# Side-chain changes in a nanobody against HypA

The target was the hydrogenase maturation factor HypA from an Acidobacteriota bacterium: MEPWIQEFKLHELSIVSSVLDQLDELKKQHEGAVFSKVGLRVGELAGVDVDCLRFGFEAVVKDTHWERLALEIEQVPRRQRCPACSEEFRAENWATTCPKCGETETVVVAGQELEIAYVEVEE

The starting nanobody, numbered sequentially along its chain, was: QVQLVESGGGLVQAGGSLRLSCAASGSIPPSDVIGWYRQAPGKQRELVAAIIYLGGTFYADSVKGRFTISRDNAKNTVYLQMNSLKPGDTAVYYCNLGRNLLRDEEEYWGQGTQVTVSS

Predicted structure:
């Protein structure tokens, strides 16, 4: 039992449910296609626990027509840009200060993604 | 836009059973997920079970094999059948419609129903 499962929230399951709904719509447009994998892009700042998302996906696809569908998750690191000196940097934890010039009000340029990136079709 | 109404709580002896109902009304999303949380006095609220629109289910380890979640889509009602109840299951049980971050939809909570399991 993973410690983080105790903090599992319903919204990761809602994301999975929405992904499956979107795949059902795509399947209507591509009769005969067998979808084998869905790839998601999930930013560090998306408010989503990736491990909970994987665990929730596996649990809820069981006994549905998506049971054999594989999930791949690409985690997108948090990146900031300094508006004063244009330095781009990987922000870790709470540290959003520009490492070059000390500017404290930097902007997020990556890490907020939450989207379907691709679907693989079995041939 | 969504209302959730729980029912079925009460006092039961250890080893007994209860069935909770969560009736949903209003503008319910088509790819919904509805679940049950519980909160015991002095403890953090925890997810107990959930069911998605396709019928897939999730259970916390502490209730697997004892609790069963189900839904009746015609009535927009989700049920939690709780068997082999233990004093540790004593809590307020809340129905929740999960926030969908992909669609920026709101989360909804019921008012809760008390379950008390006596030893």
């Amino acid at each position: 039992m993973e410690p983080w499962i105790q903090e599992f929230k319903l919204h990761e399951l809602s994301i999975v449910s929405s992904v499956l709904d979107q795949l059902d719509e795509l399947k209507k447009q591509h009769e005969g296609a067998v979808f084998s994998k869905v790839g998601l892009r999930v930013g560090e700042l998306a408010g989503v626990d990736v491990d909970c998302l994987r665990f929730g996906f596996e649990a809820v696809v069981k006994d549905t027509h998506w049971e054999r569908l594989a999930l791949e998750i690409e985690q997108v690191p948090r990146r900031q840009r300094c508006p004063a000196c244009s330095e781009e940097f990987r922000a870790e934890n709470w540290a959003t200060t520009c490492p070059k010039c000390g500017e404290t009000e930097t902007v997020v340029v990556a890490g907020q993604e939450l989207e379907i990136a691709y679907v693989e079709v079995e041939e | 836009q969504v209302q959730l109404v729980e029912s079925g709580g009460g006092l039961v002896q250890a080893g007994g059973s209860l069935r909770l109902s969560c009736a949903a009304s209003g503008s319910i999303p088509p790819s919904d997920v509805i679940g049950w949380y519980r909160q015991a006095p002095g403890k953090q609220r925890e997810l107990v079970a959930a069911i998605i629109y396709l019928g897939g289910t999730f259970y916390a380890d502490s209730v697997k094999g004892r609790f069963t979640i189900s839904r009746d889509n015609a009535k927009n009602t989700v049920y939690l059948q709780m068997n082999s109840l233990k004093p540790g299951d004593t809590a307020v049980y809340y129905c929740n419609l999960g926030r969908n971050l992909l669609r920026d939809e709101e989360e909804y909570w019921g008012q809760g129903t008390q379950v008390t399991v006596s030893s």

All structures and effects on binding were predicted by computation, and none was measured in an experiment.

1. The predicted effect of changing binder tyrosine 53 to threonine and leucine 54 to glutamate, both in CDR2, was detrimental. Tyr53 had rested against target Asp21 and hydrogen-bonded to its backbone, while Leu54 lay against target Leu20 and His65. The variant could not be placed reliably on the target. Threonine may have lacked the reach, or glutamate may have been poorly suited to a partly hydrophobic patch.

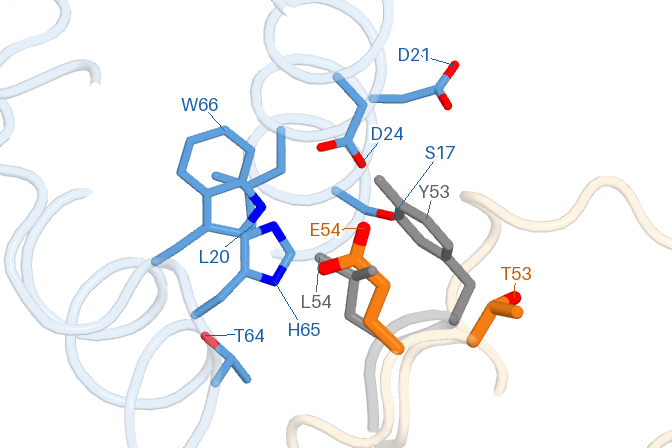
Binder tyrosine 53 to threonine and leucine 54 to glutamate near target Leu20, Asp21 and His65, with old side chains gray, new ones orange and target residues blue. Throughout, dashed lines are the polar contacts of just the one model drawn; the text follows the consensus of the predictions, so the two can differ.

2. After changing valine 33 to aspartate in CDR1 and leucine 102 to aspartate in CDR3, the binder was predicted to hold the target far more loosely than the working design did. Val33 had contacted target Leu10, Leu13 and Ser14, and Leu102 had met target Ile15, Ser18 and Leu114. No dependable complex emerged, plausibly because burying a charge against such largely nonpolar surfaces is costly.

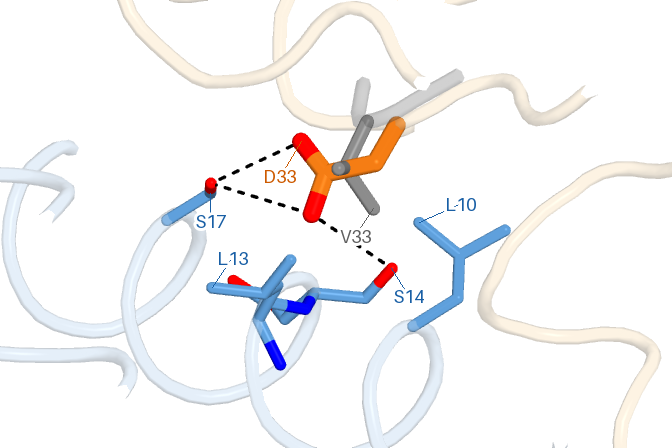
Binder valine 33 to aspartate beside target Leu10, Leu13 and Ser14.

3. Predicted binding with glycine 35 changed to tyrosine in CDR1 and arginine 103 to tyrosine in CDR3 worsened greatly. Gly35 had only grazed target Leu10, whereas Arg103 had formed a salt bridge with target Asp21. The variant's position was uncertain. Tyrosine could not replace the charge pairing, and a ring at position 35 may have crowded Leu10.

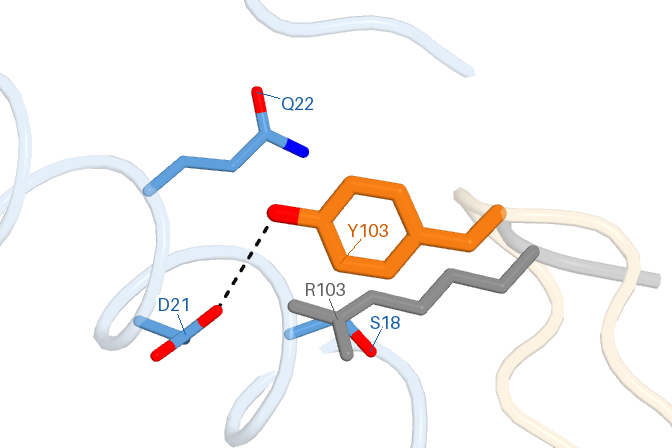
Binder arginine 103 to tyrosine near target Ser18, Asp21 and Gln22.

4. With the CDR3 changes asparagine 100 to glutamine and leucine 101 to serine in place, modelled binding was much weaker than for the working design. Asn100 had sat against target Ser14, and Leu101 had brushed target residues including His11, Val48 and Leu114. The variant had no convincing placement, and these modest contacts did not explain so large a loss.

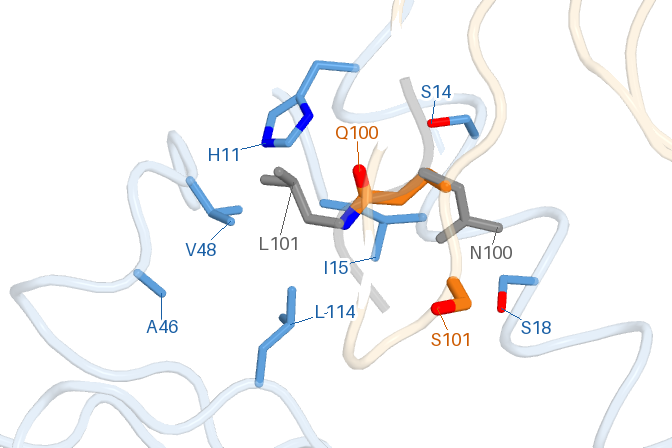
Binder asparagine 100 to glutamine and leucine 101 to serine near target His11, Ser14 and Leu114.

5. When tyrosine 53 was changed to tryptophan and leucine 102 to histidine, the binder became a far looser predicted partner. No reliable arrangement was found. Tryptophan was bulkier and lacked the hydroxyl of Tyr53, which had lain by target Asp21. Histidine brought a polar ring to the site by target Ile15 and Leu114, where aspartate had also been part of a poor variant.

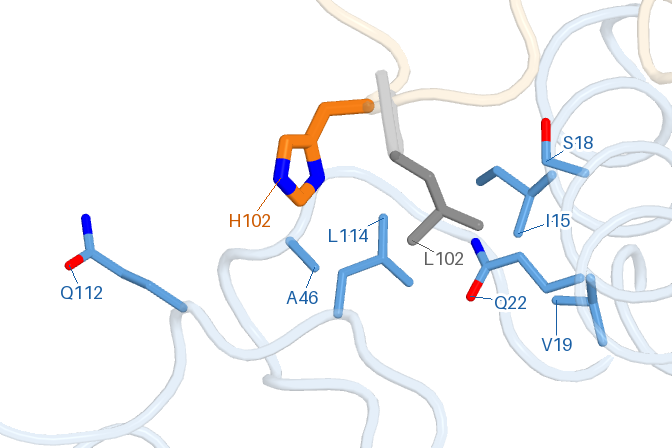
Binder leucine 102 to histidine, laid onto the earlier design's pose, near target Ile15, Val19 and Leu114.

6. The binder bearing serine 31 to leucine and aspartate 32 to leucine in CDR1, plus asparagine 100 to serine, was predicted to stick worse than the working design. Ser31 had touched target Asp21 and made a backbone hydrogen bond to target Ser17, which Asp32 only skimmed. The complex could not be modelled with confidence. The leucines may have suited this polar stretch poorly, or serine may have weakened the contact with target Ser14.

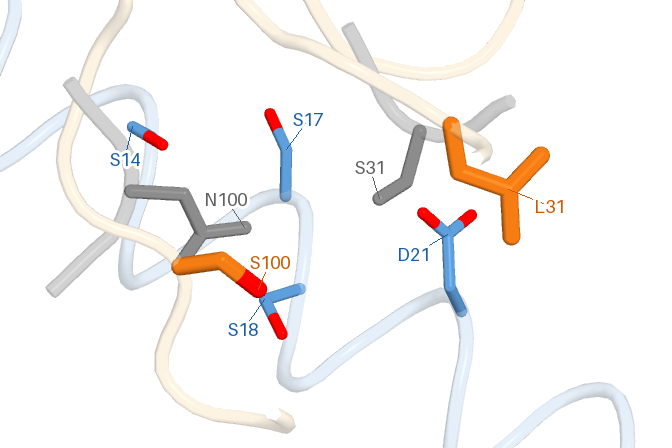
Binder serine 31 to leucine and asparagine 100 to serine near target Ser14, Ser17 and Asp21.

7. The computed effect of changing glycine 98 to glutamate and leucine 101 to asparagine, both in CDR3, was favorable, and this variant became the working design. Position 98 traded a backbone hydrogen bond to target Ser14 for contact with target Leu10. Asn101 replaced glancing contacts with a backbone hydrogen bond to target Gln22. Binder Leu47, Ile52 and Tyr53 gained contacts with target Lys9, Leu13 and Leu20, respectively, while binder Ser31 and Ile52 let go of target Ser17. The gain may therefore have come from a resettling of the wider interface.

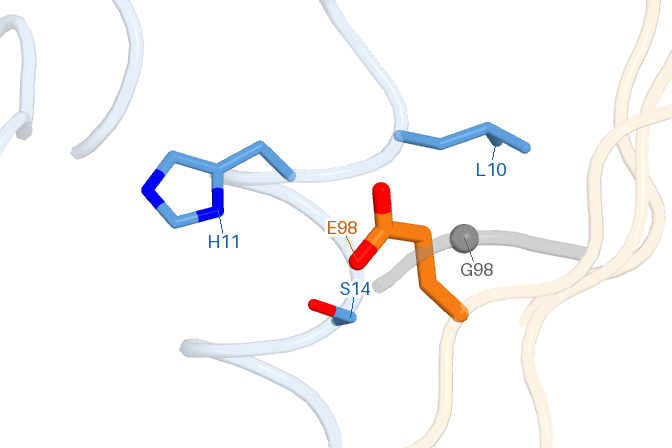
Binder glycine 98 to glutamate beside target Leu10, His11 and Ser14.

8. After changing tyrosine 53 to arginine and phenylalanine 58 to leucine in CDR2, the binder was expected to grip more tightly than the working design, and both changes were kept. Tyr53 had by now been hydrogen-bonding to target Asp24 and Trp66. Arg53 instead formed salt bridges with target Asp21 and Asp24, while staying against Ser17, Leu20 and Val60. Phe58 had reached only target Phe8, but Leu58 also met Leu13 and Ala59. Charge pairing, a snugger hydrophobic fit or both could have helped.

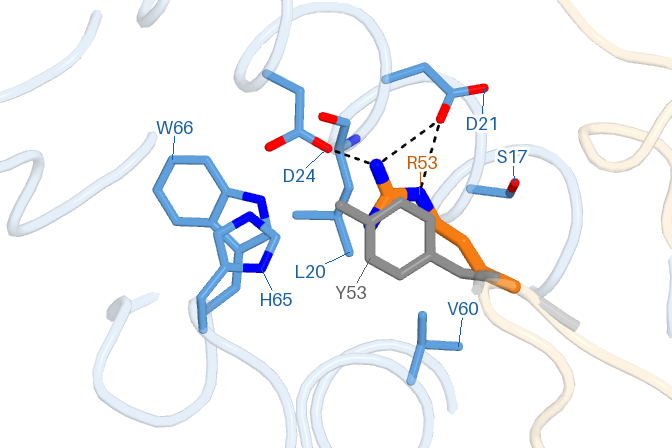
Binder tyrosine 53 to arginine near target Leu20, Asp21, Asp24 and Val60.

9. Modelled binding with serine 31 changed to threonine and leucine 102 to alanine worsened sharply. Thr31 lost the backbone hydrogen bond to target Ser17 that Ser31 had regained in the previous variant. Leu102 had nestled among target Ile15, Ser18, Val19, Leu114 and Ile116, whereas Ala102 made no lasting contact. The binder shifted, and its Arg53 left target Ser17 and Leu20. Alanine was probably too short to anchor CDR3.

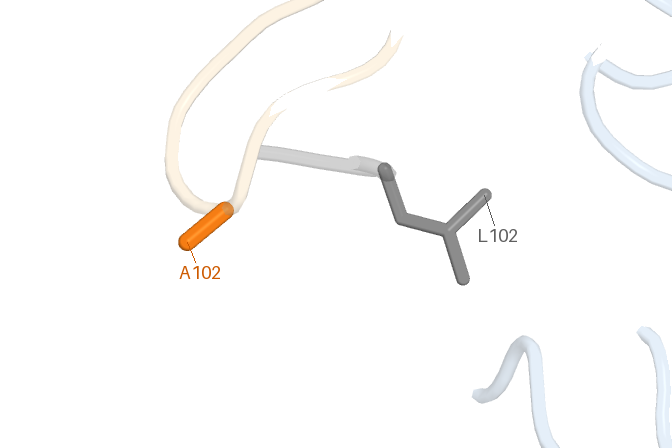
Binder leucine 102 to alanine, with the old binder laid onto the new pose and no target residue near enough to draw.

10. With isoleucine 52 changed to phenylalanine and arginine 53 to asparagine in CDR2, predicted binding was weaker than for the working design. Phe52 kept target Val60 but lost Leu13. Asn53 offered a hydrogen bond to target Asp21 in place of arginine's salt bridges and nonpolar contacts. Binder Leu58 also lost target Leu13 and Ala59, suggesting that the larger ring or the shorter neighbor had unsettled the loop.

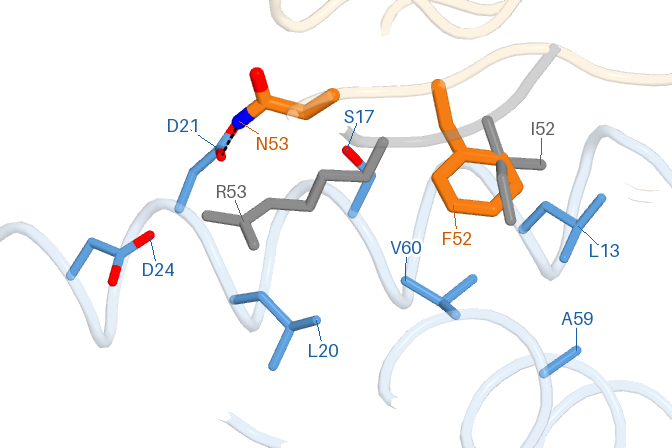
Binder isoleucine 52 to phenylalanine and arginine 53 to asparagine near target Leu13, Asp21, Asp24 and Val60.

11. Once leucine 58 was changed to alanine and leucine 102 to tyrosine, the target was predicted to find the binder a much looser partner. Ala58 kept target Phe8 but no longer reached Leu13 or Ala59. Of leucine's former partners, Tyr102 retained only target Leu114, and the binder moved on the target. The site at 102 seemed to require shape as well as hydrophobicity, although the trimmed side chain at 58 could have shared the blame.

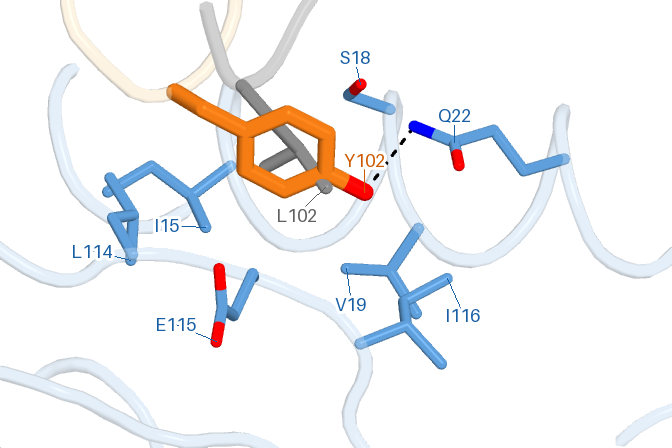
Binder leucine 102 to tyrosine near target Ile15, Val19, Leu114 and Ile116.

12. The binder bearing isoleucine 34 to threonine in CDR1 and arginine 53 to tyrosine was computed to stick better than the working design, and replaced it. Position 34 hardly touched target Leu10 before or after. Tyr53 gave up the salt bridges but spread across target Ser17, Leu20, Asp21, Asp24, Val60, Thr64 and Trp66. It hydrogen-bonded to Asp24 and Trp66 and, through its backbone, to Ser17. This broad fit plausibly outweighed the lost charge. The reversal also cautioned against crediting arginine for variant 8, whose Leu58 remained.

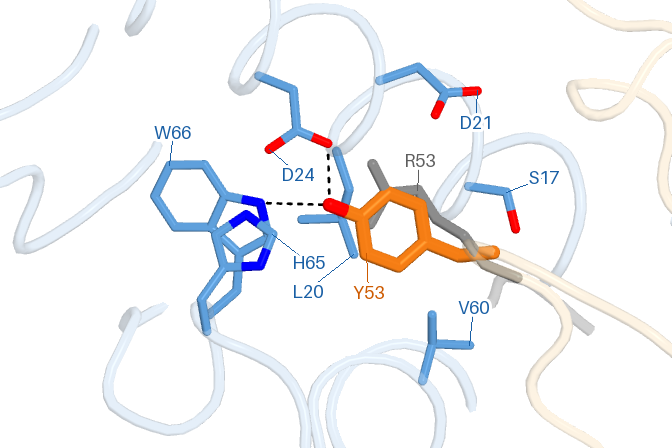
Binder arginine 53 to tyrosine near target Ser17, Leu20, Asp24 and Trp66.

13. The predicted effect of changing valine 33 to phenylalanine and tyrosine 53 to phenylalanine was strongly detrimental. No trustworthy complex was obtained. Val33 had fitted against target Leu10 and Ser14, where a ring may have been too large. Phe53 lacked the hydroxyl needed for side-chain hydrogen bonds to target Asp24 and Trp66. Either change could have been responsible.

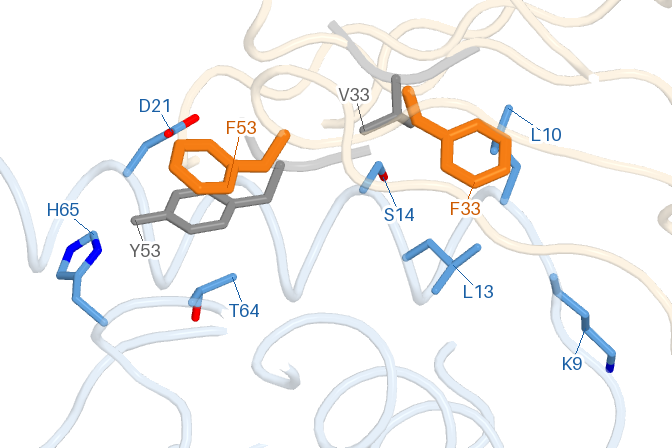
Binder valine 33 to phenylalanine and tyrosine 53 to phenylalanine, laid onto the earlier design's pose, near target Leu10, Ser14, Asp21 and Thr64.

14. After changing isoleucine 52 to valine, with glutamate 98 to isoleucine and glutamate 105 to serine in CDR3, the binder was predicted to hold on more tightly than the working design, and all three changes were carried forward. Val52 preserved the contacts with target Leu13 and Val60. Ile98 met target Leu10, His11 and Ser14 as glutamate had, but its nonpolar side chain probably suited Leu10 better. Ser105 had no steady contact, giving up a hydrogen bond to target His11, while binder Tyr53 gained one to target His65. The individual contributions remained unresolved.

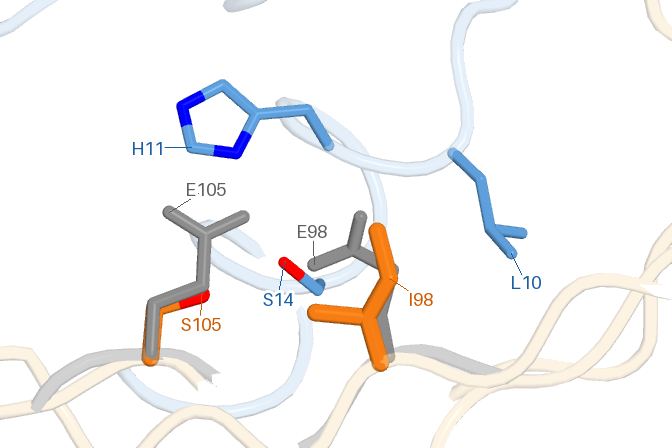
Binder glutamate 98 to isoleucine and glutamate 105 to serine near target Leu10, His11 and Ser14.

15. Expected binding with glycine 35 changed to arginine in CDR1, tyrosine 59 to histidine in CDR2 and asparagine 96 to tyrosine in CDR3 worsened greatly. Gly35 had just reached target Leu10, Asn96 had rested against it, and Tyr59 had lightly touched target Phe8. The variant could not be positioned reliably. As in variant 3, added bulk may have left too little room for Leu10.

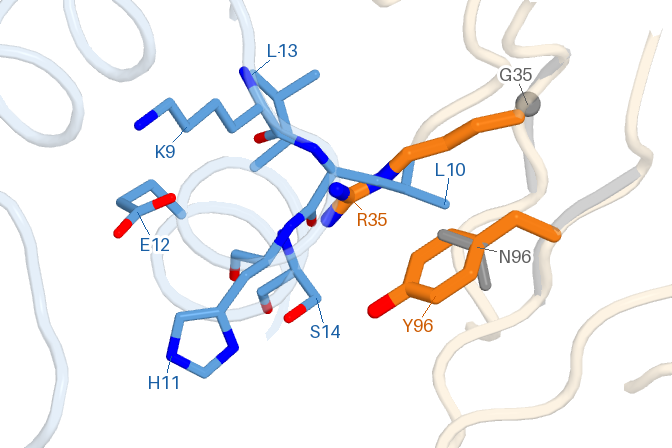
Binder glycine 35 to arginine and asparagine 96 to tyrosine, laid onto the earlier design's pose, near target Lys9, Leu10 and His11.

Variant 14 was the best design overall, with a confidently modelled interface and far better predicted binding than the start. It carried Thr34, Val52, Leu58, Ile98, Asn101 and Ser105, with the original tyrosine restored at 53: QVQLVESGGGLVQAGGSLRLSCAASGSIPPSDVTGWYRQAPGKQRELVAAIVYLGGTLYADSVKGRFTISRDNAKNTVYLQMNSLKPGDTAVYYCNLIRNNLRDSEEYWGQGTQVTVSS

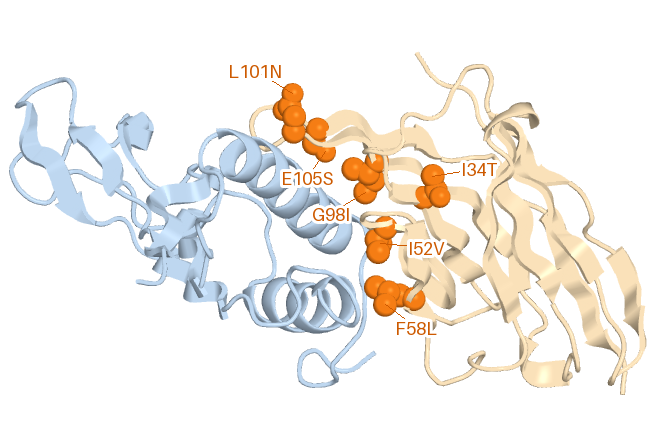
The final complex, with the target pale blue, the binder pale orange and side chains that differ from the start as orange spheres.

Because every variant combined changes, the preferences at single positions were inferences. The predictions favored a binder that enclosed target Leu10 with Val33, Asn96, Ile98 and the framework residues Leu47 and Tyr37, the last hydrogen-bonding to its backbone. They favored moderately sized aliphatic side chains at binder positions 52 and 58, covering target Phe8, Leu13, Ala59 and Val60. Binder position 53 was best served by a long side chain with a polar tip, ultimately tyrosine, able to lie across target Leu20 and Val60 and bond to Asp24. In CDR3, they favored Leu102 against target Ile15, Val19, Leu114 and Ile116, supported by hydrogen bonds from Asn100 to target Ser14 and Ser18 and from the Asn101 backbone to target Gln22.

The predictions argued against bulky side chains at binder positions 33, 35, 52 and 96, a charge at 33, and short side chains at 53 or 58. Tryptophan and phenylalanine at 53 also appeared only in poorer variants. Most consistently, every variant that replaced Leu102, whether with a charged, small or aromatic residue, was predicted to bind far worse.